# Fitting a Nanobody to Uroporphyrin-III Methyltransferase

How does a binder grip a surface crowded with charges that water already accommodates well? This site on uroporphyrin-III methyltransferase from Bacteroidota mixes acidic and basic side chains with a few hydrophobic ones and exposed backbone. Any polar group our nanobody covers needs a partner to replace the water it loses.

Every structure and effect described here comes from computational prediction, and none is measured.

The target: MSNITLKRIYDHKKPDDTYRILVDRVWPRGLKKSEIFLDEWNREVTPSVKIRKWFDHQESRFKEFTKLYTEELKQKEEELNRLRSIAKTKKVTLLYGAKDPQINHAVILRDVLTKLI

The starting nanobody: EVQLVESGGGVVQPGGSLRLSCAASGFTVDDYIMYWYRQAAGIERELIASITDDGHINYVDSVKGRFTISRDNSENTMYLQMNSLRAEDTGLYYCAALGPPPGRPGVQVLYWGQGTLVTVSS

Residues are numbered sequentially along each chain, without an antibody numbering scheme. Each candidate edits the best design so far and is compared with it.

## CDR2 and CDR3

The binder's Asp53 only grazes the target's Lys33. If Asp53Trp is made, would you expect a stronger or weaker binder? Neither; the prediction is comparable to before. The tryptophan finds no steady partner, so its bulk seems to go unused, although the binder's Asn58 now meets the target's Ser34. We keep the starting design.

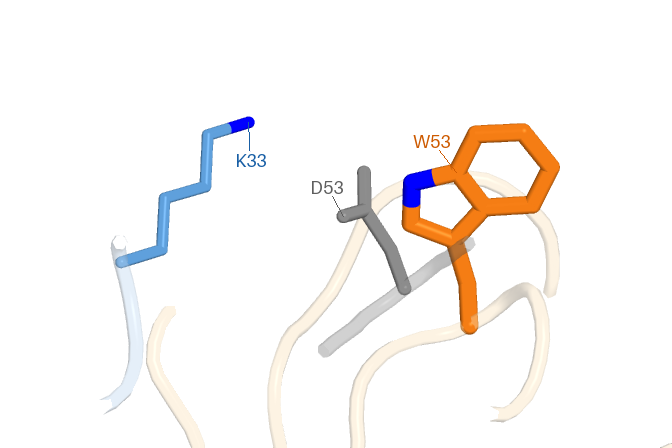
Asp53Trp is shown near the target's Lys33, with the old side chain gray, the new one orange and target residues blue. Here and below, any dashes link polar atoms that lie close in one sampled model; the description keeps to bonds found in a majority of the models.

In CDR3, Leu98 brushes the target's Leu38 and Asp39, while Val107 rests on the target's Glu40, Asn42 and Glu44. If we make Leu98Val and Val107Leu, do we lose affinity? No, predicted affinity is kept. Val98 has no lasting contact, and Leu107 lets go of Glu44, which pairs with the binder's Arg104. The binder's Ile33 also leaves the target's Lys33. Gains and losses may cancel, and neither edit is retained.

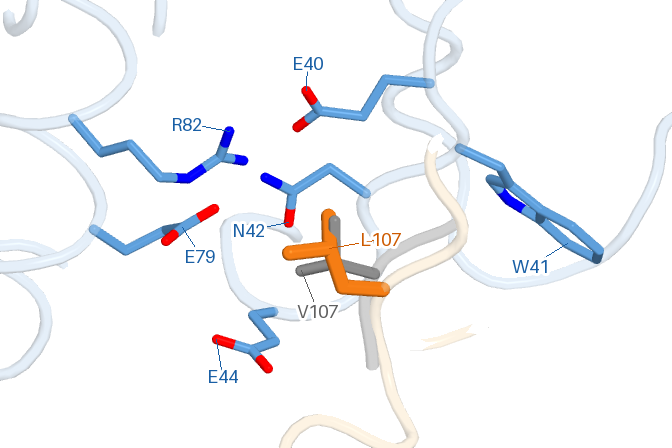
Val107Leu is shown with the target's Glu40, Asn42, Glu44 and their neighbors.

Return to the binder's Asp53, lightly touching the target's Lys33. Does Asp53Gly give better affinity than the best design so far? No, computed affinity is about equal. The contacts change as they do with tryptophan, suggesting that this side chain matters little in the present setting. Aspartate stays.

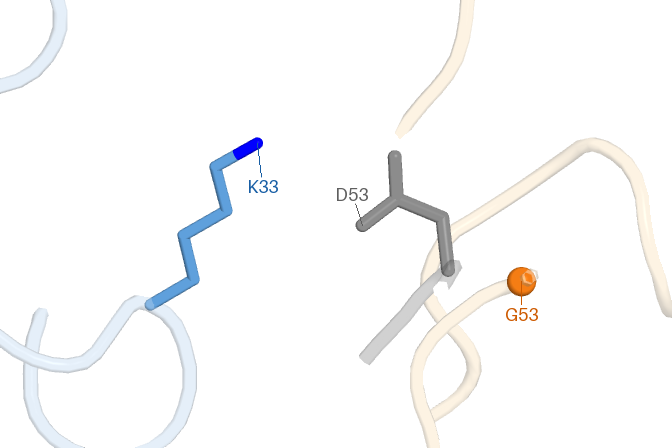
Asp53Gly is shown near the target's Lys33.

His56, also in CDR2, has no steady contact with the target. Would you call the His56Gly candidate a stronger or weaker binder? Stronger, by prediction. Gly56 just reaches the target's Ser34, the binder's Asn58 packs against that serine, and its Asp53 forms a salt bridge with the target's Lys33. Glycine allows backbone angles that other residues resist, which may let the loop settle closer. We carry His56Gly forward.

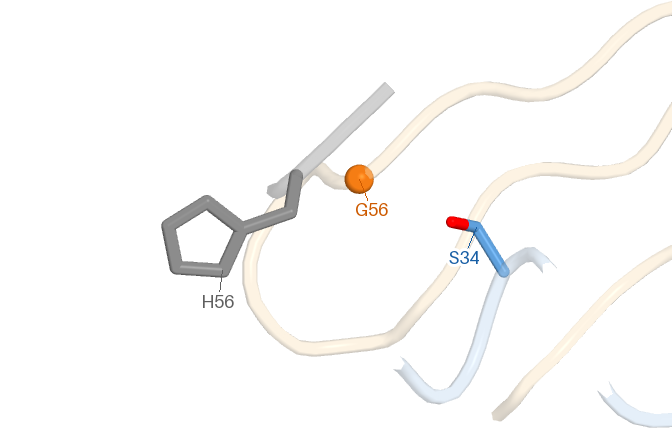
His56Gly is shown with the target's Ser34.

The binder's Thr52 lies against the target's Lys33 and Ser34. If we make Thr52Ile, do we lose affinity? Yes, predicted affinity falls. Isoleucine touches the same pair, so the contacts alone do not explain it. Perhaps a larger, oilier side chain fits poorly against these polar residues. We keep threonine.

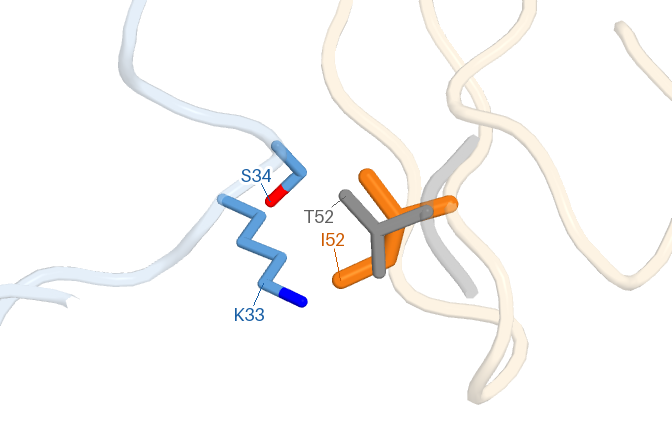
Thr52Ile is shown with the target's Lys33 and Ser34.

## Across the three loops

Tyr35 in CDR1 skims the target's Ile36, Phe37 and Leu38, and Asn58 in CDR2 rests on the target's Ser34. Do Tyr35Phe and Asn58Leu together give better affinity? No, modelled affinity is poorer. Phe35 has no steady contact, while Leu58 still meets Ser34. The binder's Trp112 gains contact with Phe37, but its Ser50 loses a hydrogen bond to Ser34's backbone, and its Thr52 leaves the target's Lys33 and Ser34. Removing polar groups may unseat this face, though we cannot blame either edit alone. Both are dropped.

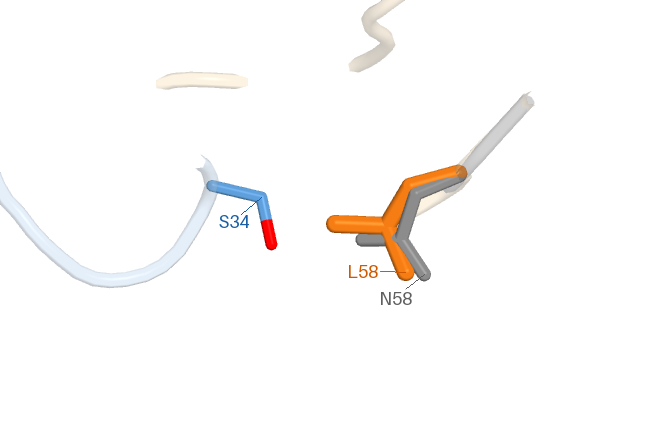
Asn58Leu is shown by the target's Ser34, with the old binder laid onto the new pose.

Gly99 in CDR3 makes no lasting contact with the target. If Gly99Val is made, is the binder stronger or weaker? It is predicted to be stronger. Valine makes no lasting contact either, so the interface offers no direct explanation. Its branched side chain may steady the loop in a useful shape. Gly99Val is carried forward.

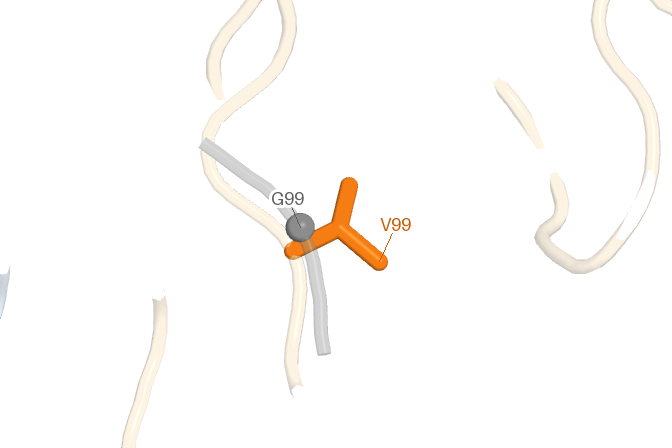
Gly99Val is shown with no target residue close enough to draw.

Ile33 in CDR1 leans on the target's Lys33. If we make Ile33His, do we lose affinity? Yes, computed affinity falls, although histidine keeps the contact. Lysine has a long hydrocarbon stem beneath its charge, and isoleucine may suit that stem better than a polar ring does. Isoleucine stays.

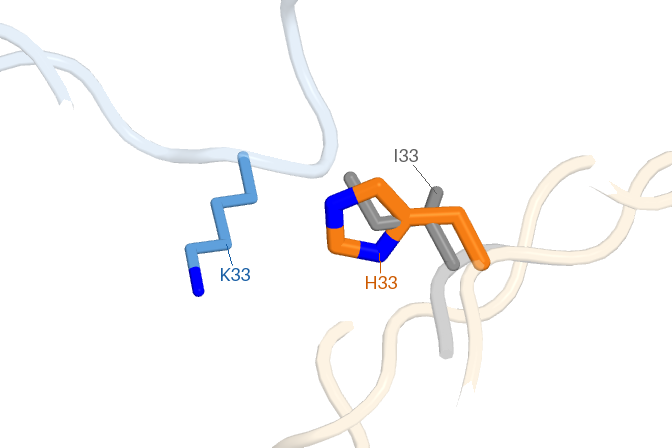
The binder's Ile33His is shown with the target's Lys33.

The binder's Thr52 touches the target's Lys33 and Ser34. Its Arg104 forms a salt bridge with the target's Glu79 but also sits near the target's positive Arg82. Do Thr52Ala and Arg104Ser give better affinity than the best design so far? Yes, predicted affinity is better. Ala52 keeps both contacts, while Ser104 has no steady partner. Alanine may fit more easily, or removing the repulsion may outweigh losing the salt bridge. This candidate cannot separate the two, and both edits go forward.

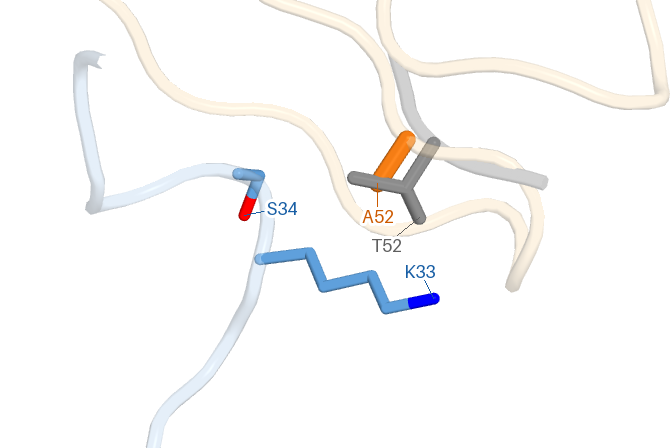
Thr52Ala is shown with the target's Lys33 and Ser34.

## CDR3 along the target's strand

The binder's Gly106 makes a backbone-to-backbone hydrogen bond with the target's Arg43. Would Gly106Ile make a stronger or weaker binder? Neither; predicted binding is comparable. Isoleucine keeps that bond, adds another to Arg43 and lies against it and the target's Glu44. However, the binder's Pro105 loses its bond to Arg43, and its Val107 loses Glu44. It looks like an even trade, and glycine stays.

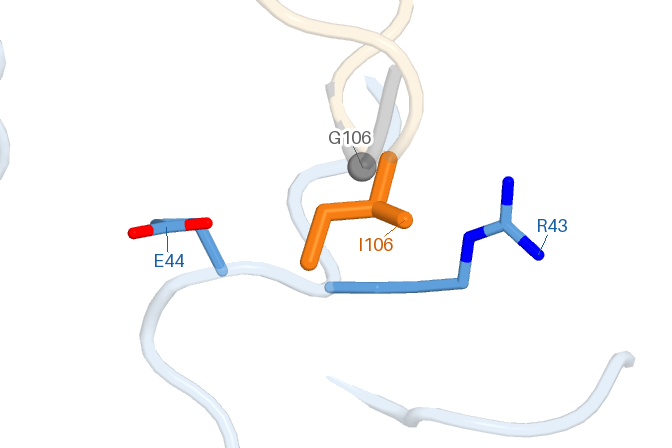
Gly106Ile is shown with the target's Arg43 and Glu44.

Take that same glycine, bonded to Arg43, together with the binder's Asn58 on the target's Ser34. If we make Asn58Phe and Gly106Asp, do we lose affinity? No, modelled affinity holds. Phe58 still touches Ser34. Asp106 packs against the target's Arg43 and Glu44 and bonds to both backbones, but its negative charge near Glu44 may offset the benefit, and the binder's Val107 loses that glutamate. Neither edit is kept.

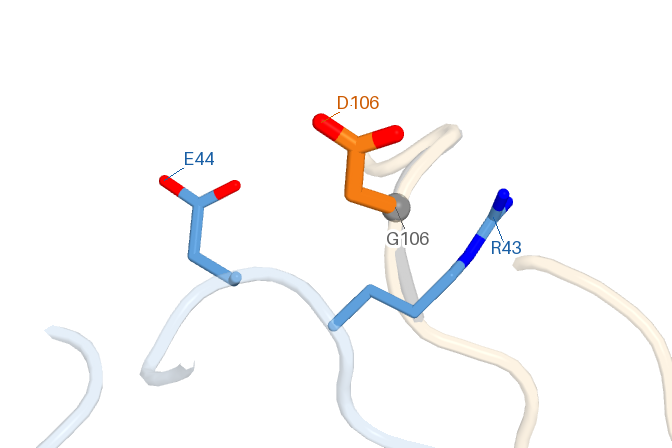
Gly106Asp is shown with the target's Arg43 and Glu44.

The binder's Leu110 sits against the target's Phe37 and Asp39, and its backbone bonds to that of Asp39. Does Leu110Phe give better affinity? No, predicted affinity is poorer. Phenylalanine keeps those contacts, but the binder's Tyr35 loses both its hydrogen bond to the target's Ile36 backbone and its contact with Phe37. The binder's Leu47 also parts from the target's Pro15. The larger ring may push neighboring surfaces apart. Leucine stays.

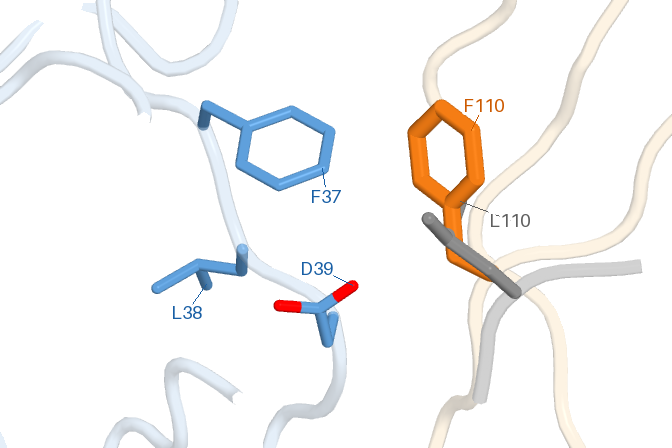
Leu110Phe is shown with the target's Phe37, Leu38 and Asp39.

Return to the binder's Gly106, bonded to the target's Arg43. Would Gly106Asp alone make a stronger or weaker binder? Neither; expected affinity is about equal. Asp106 makes the same contacts as in the paired candidate, and the binder's Val107 again loses the target's Glu44, while its Asp53 gains packing against the target's Lys33. The comparison suggests that Asn58Phe is roughly neutral too. We keep glycine.

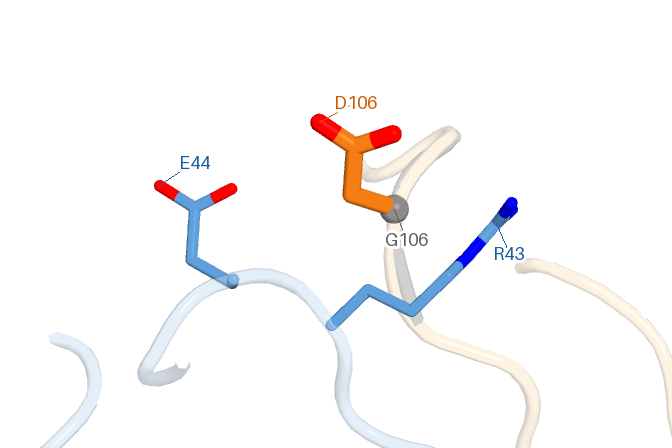
Gly106Asp is shown beside the target's Arg43 and Glu44.

While Gly106 holds the target's Arg43 backbone, the binder's Val109 rests on the target's Glu40. If we make Gly106Ile and Val109Ile, do we lose affinity? No, computed affinity is kept. Ile106 repeats its earlier exchange of contacts, and Ile109 still touches only Glu40, so its extra carbon seems to add little. Neither edit goes forward.

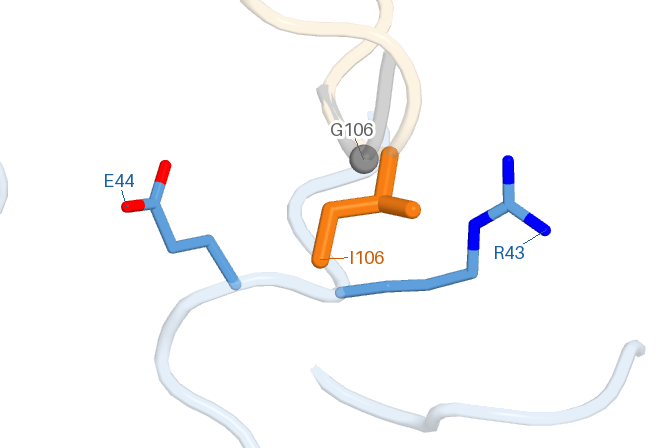
Gly106Ile is shown beside the target's Arg43 and Glu44.

The binder's Gln108 lies against the target's Trp41, and their backbones share a hydrogen bond. Does Gln108Phe give better affinity than the best design so far? No, predicted affinity is about equal. Phenylalanine preserves both interactions, although the binder's Pro105 loses its bond to the target's Arg43. This position may contribute mainly through its backbone, which either residue supplies. Glutamine stays.

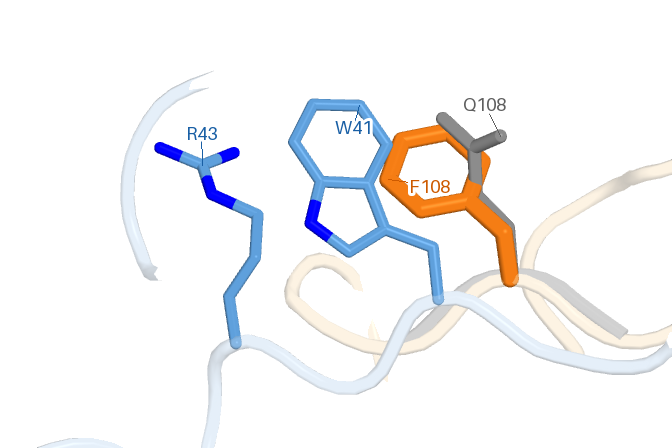
Gln108Phe is shown with the target's Trp41 and Arg43.

The binder's Val107 touches the target's Glu40, Asn42 and Glu44. Would you call the Val107Lys candidate a stronger or weaker binder? Neither; modelled binding is comparable. Lysine keeps Asn42 but leaves both glutamates to form a salt bridge with the target's Glu79, while the binder's Gly106 gains a backbone bond to Glu44. The lysine also lands against the target's Arg82, whose like charge may help cancel the gain. We keep valine.

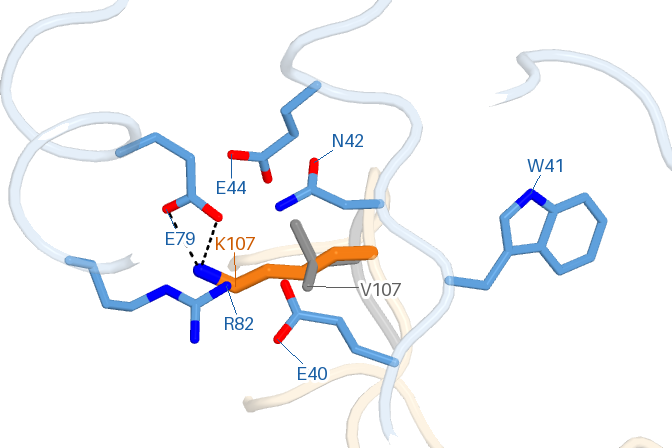
Val107Lys is shown with the target's Asn42, Glu79, Arg82 and their neighbors.

## The whole interface

The best design in this series carries Thr52Ala, His56Gly, Gly99Val and Arg104Ser. It ranks far above the start in predicted binding, and its interface is modelled with confidence.

Its sequence: EVQLVESGGGVVQPGGSLRLSCAASGFTVDDYIMYWYRQAAGIERELIASIADDGGINYVDSVKGRFTISRDNSENTMYLQMNSLRAEDTGLYYCAALVPPPGSPGVQVLYWGQGTLVTVSS

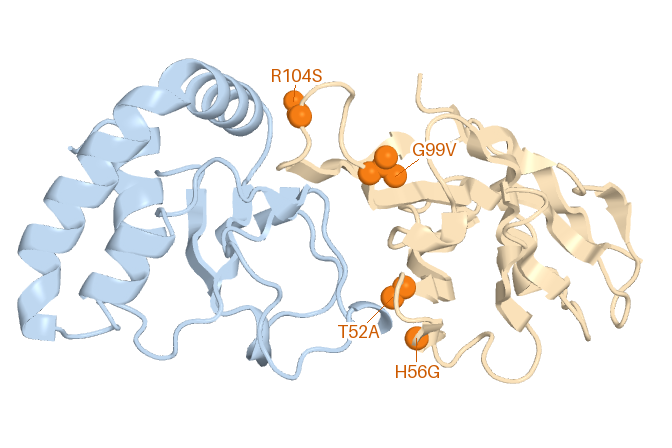
The final complex is shown with the target pale blue, the binder pale orange and the side chains that differ from the start as orange spheres.

So what does this target want from a binder? The predictions favor a CDR3 whose backbone at positions 106, 108 and 110 pairs with the target's Arg43, Trp41 and Asp39. The larger side chains tried from 106 through 109 bring no clear gain. Around the target's Phe37, the favored design keeps the binder's Tyr35, whose hydroxyl can bond to target backbone, along with its Tyr37 and a leucine at 110 rather than a bulkier ring.

Against the target's Lys33 and Ser34, the predictions favor an aliphatic side chain at binder position 33, probably a small one at 52, and glycine at 56, with Ser50 and Asp53 supplying polar partners. They also favor valine over glycine at 99, perhaps for loop shape. They argue against isoleucine at 52, histidine at 33, and removing the polar groups at 35 and 58 together. A positive charge reaching for the target's Glu79 shows no clear predicted benefit, perhaps because the target's Arg82 lies so close.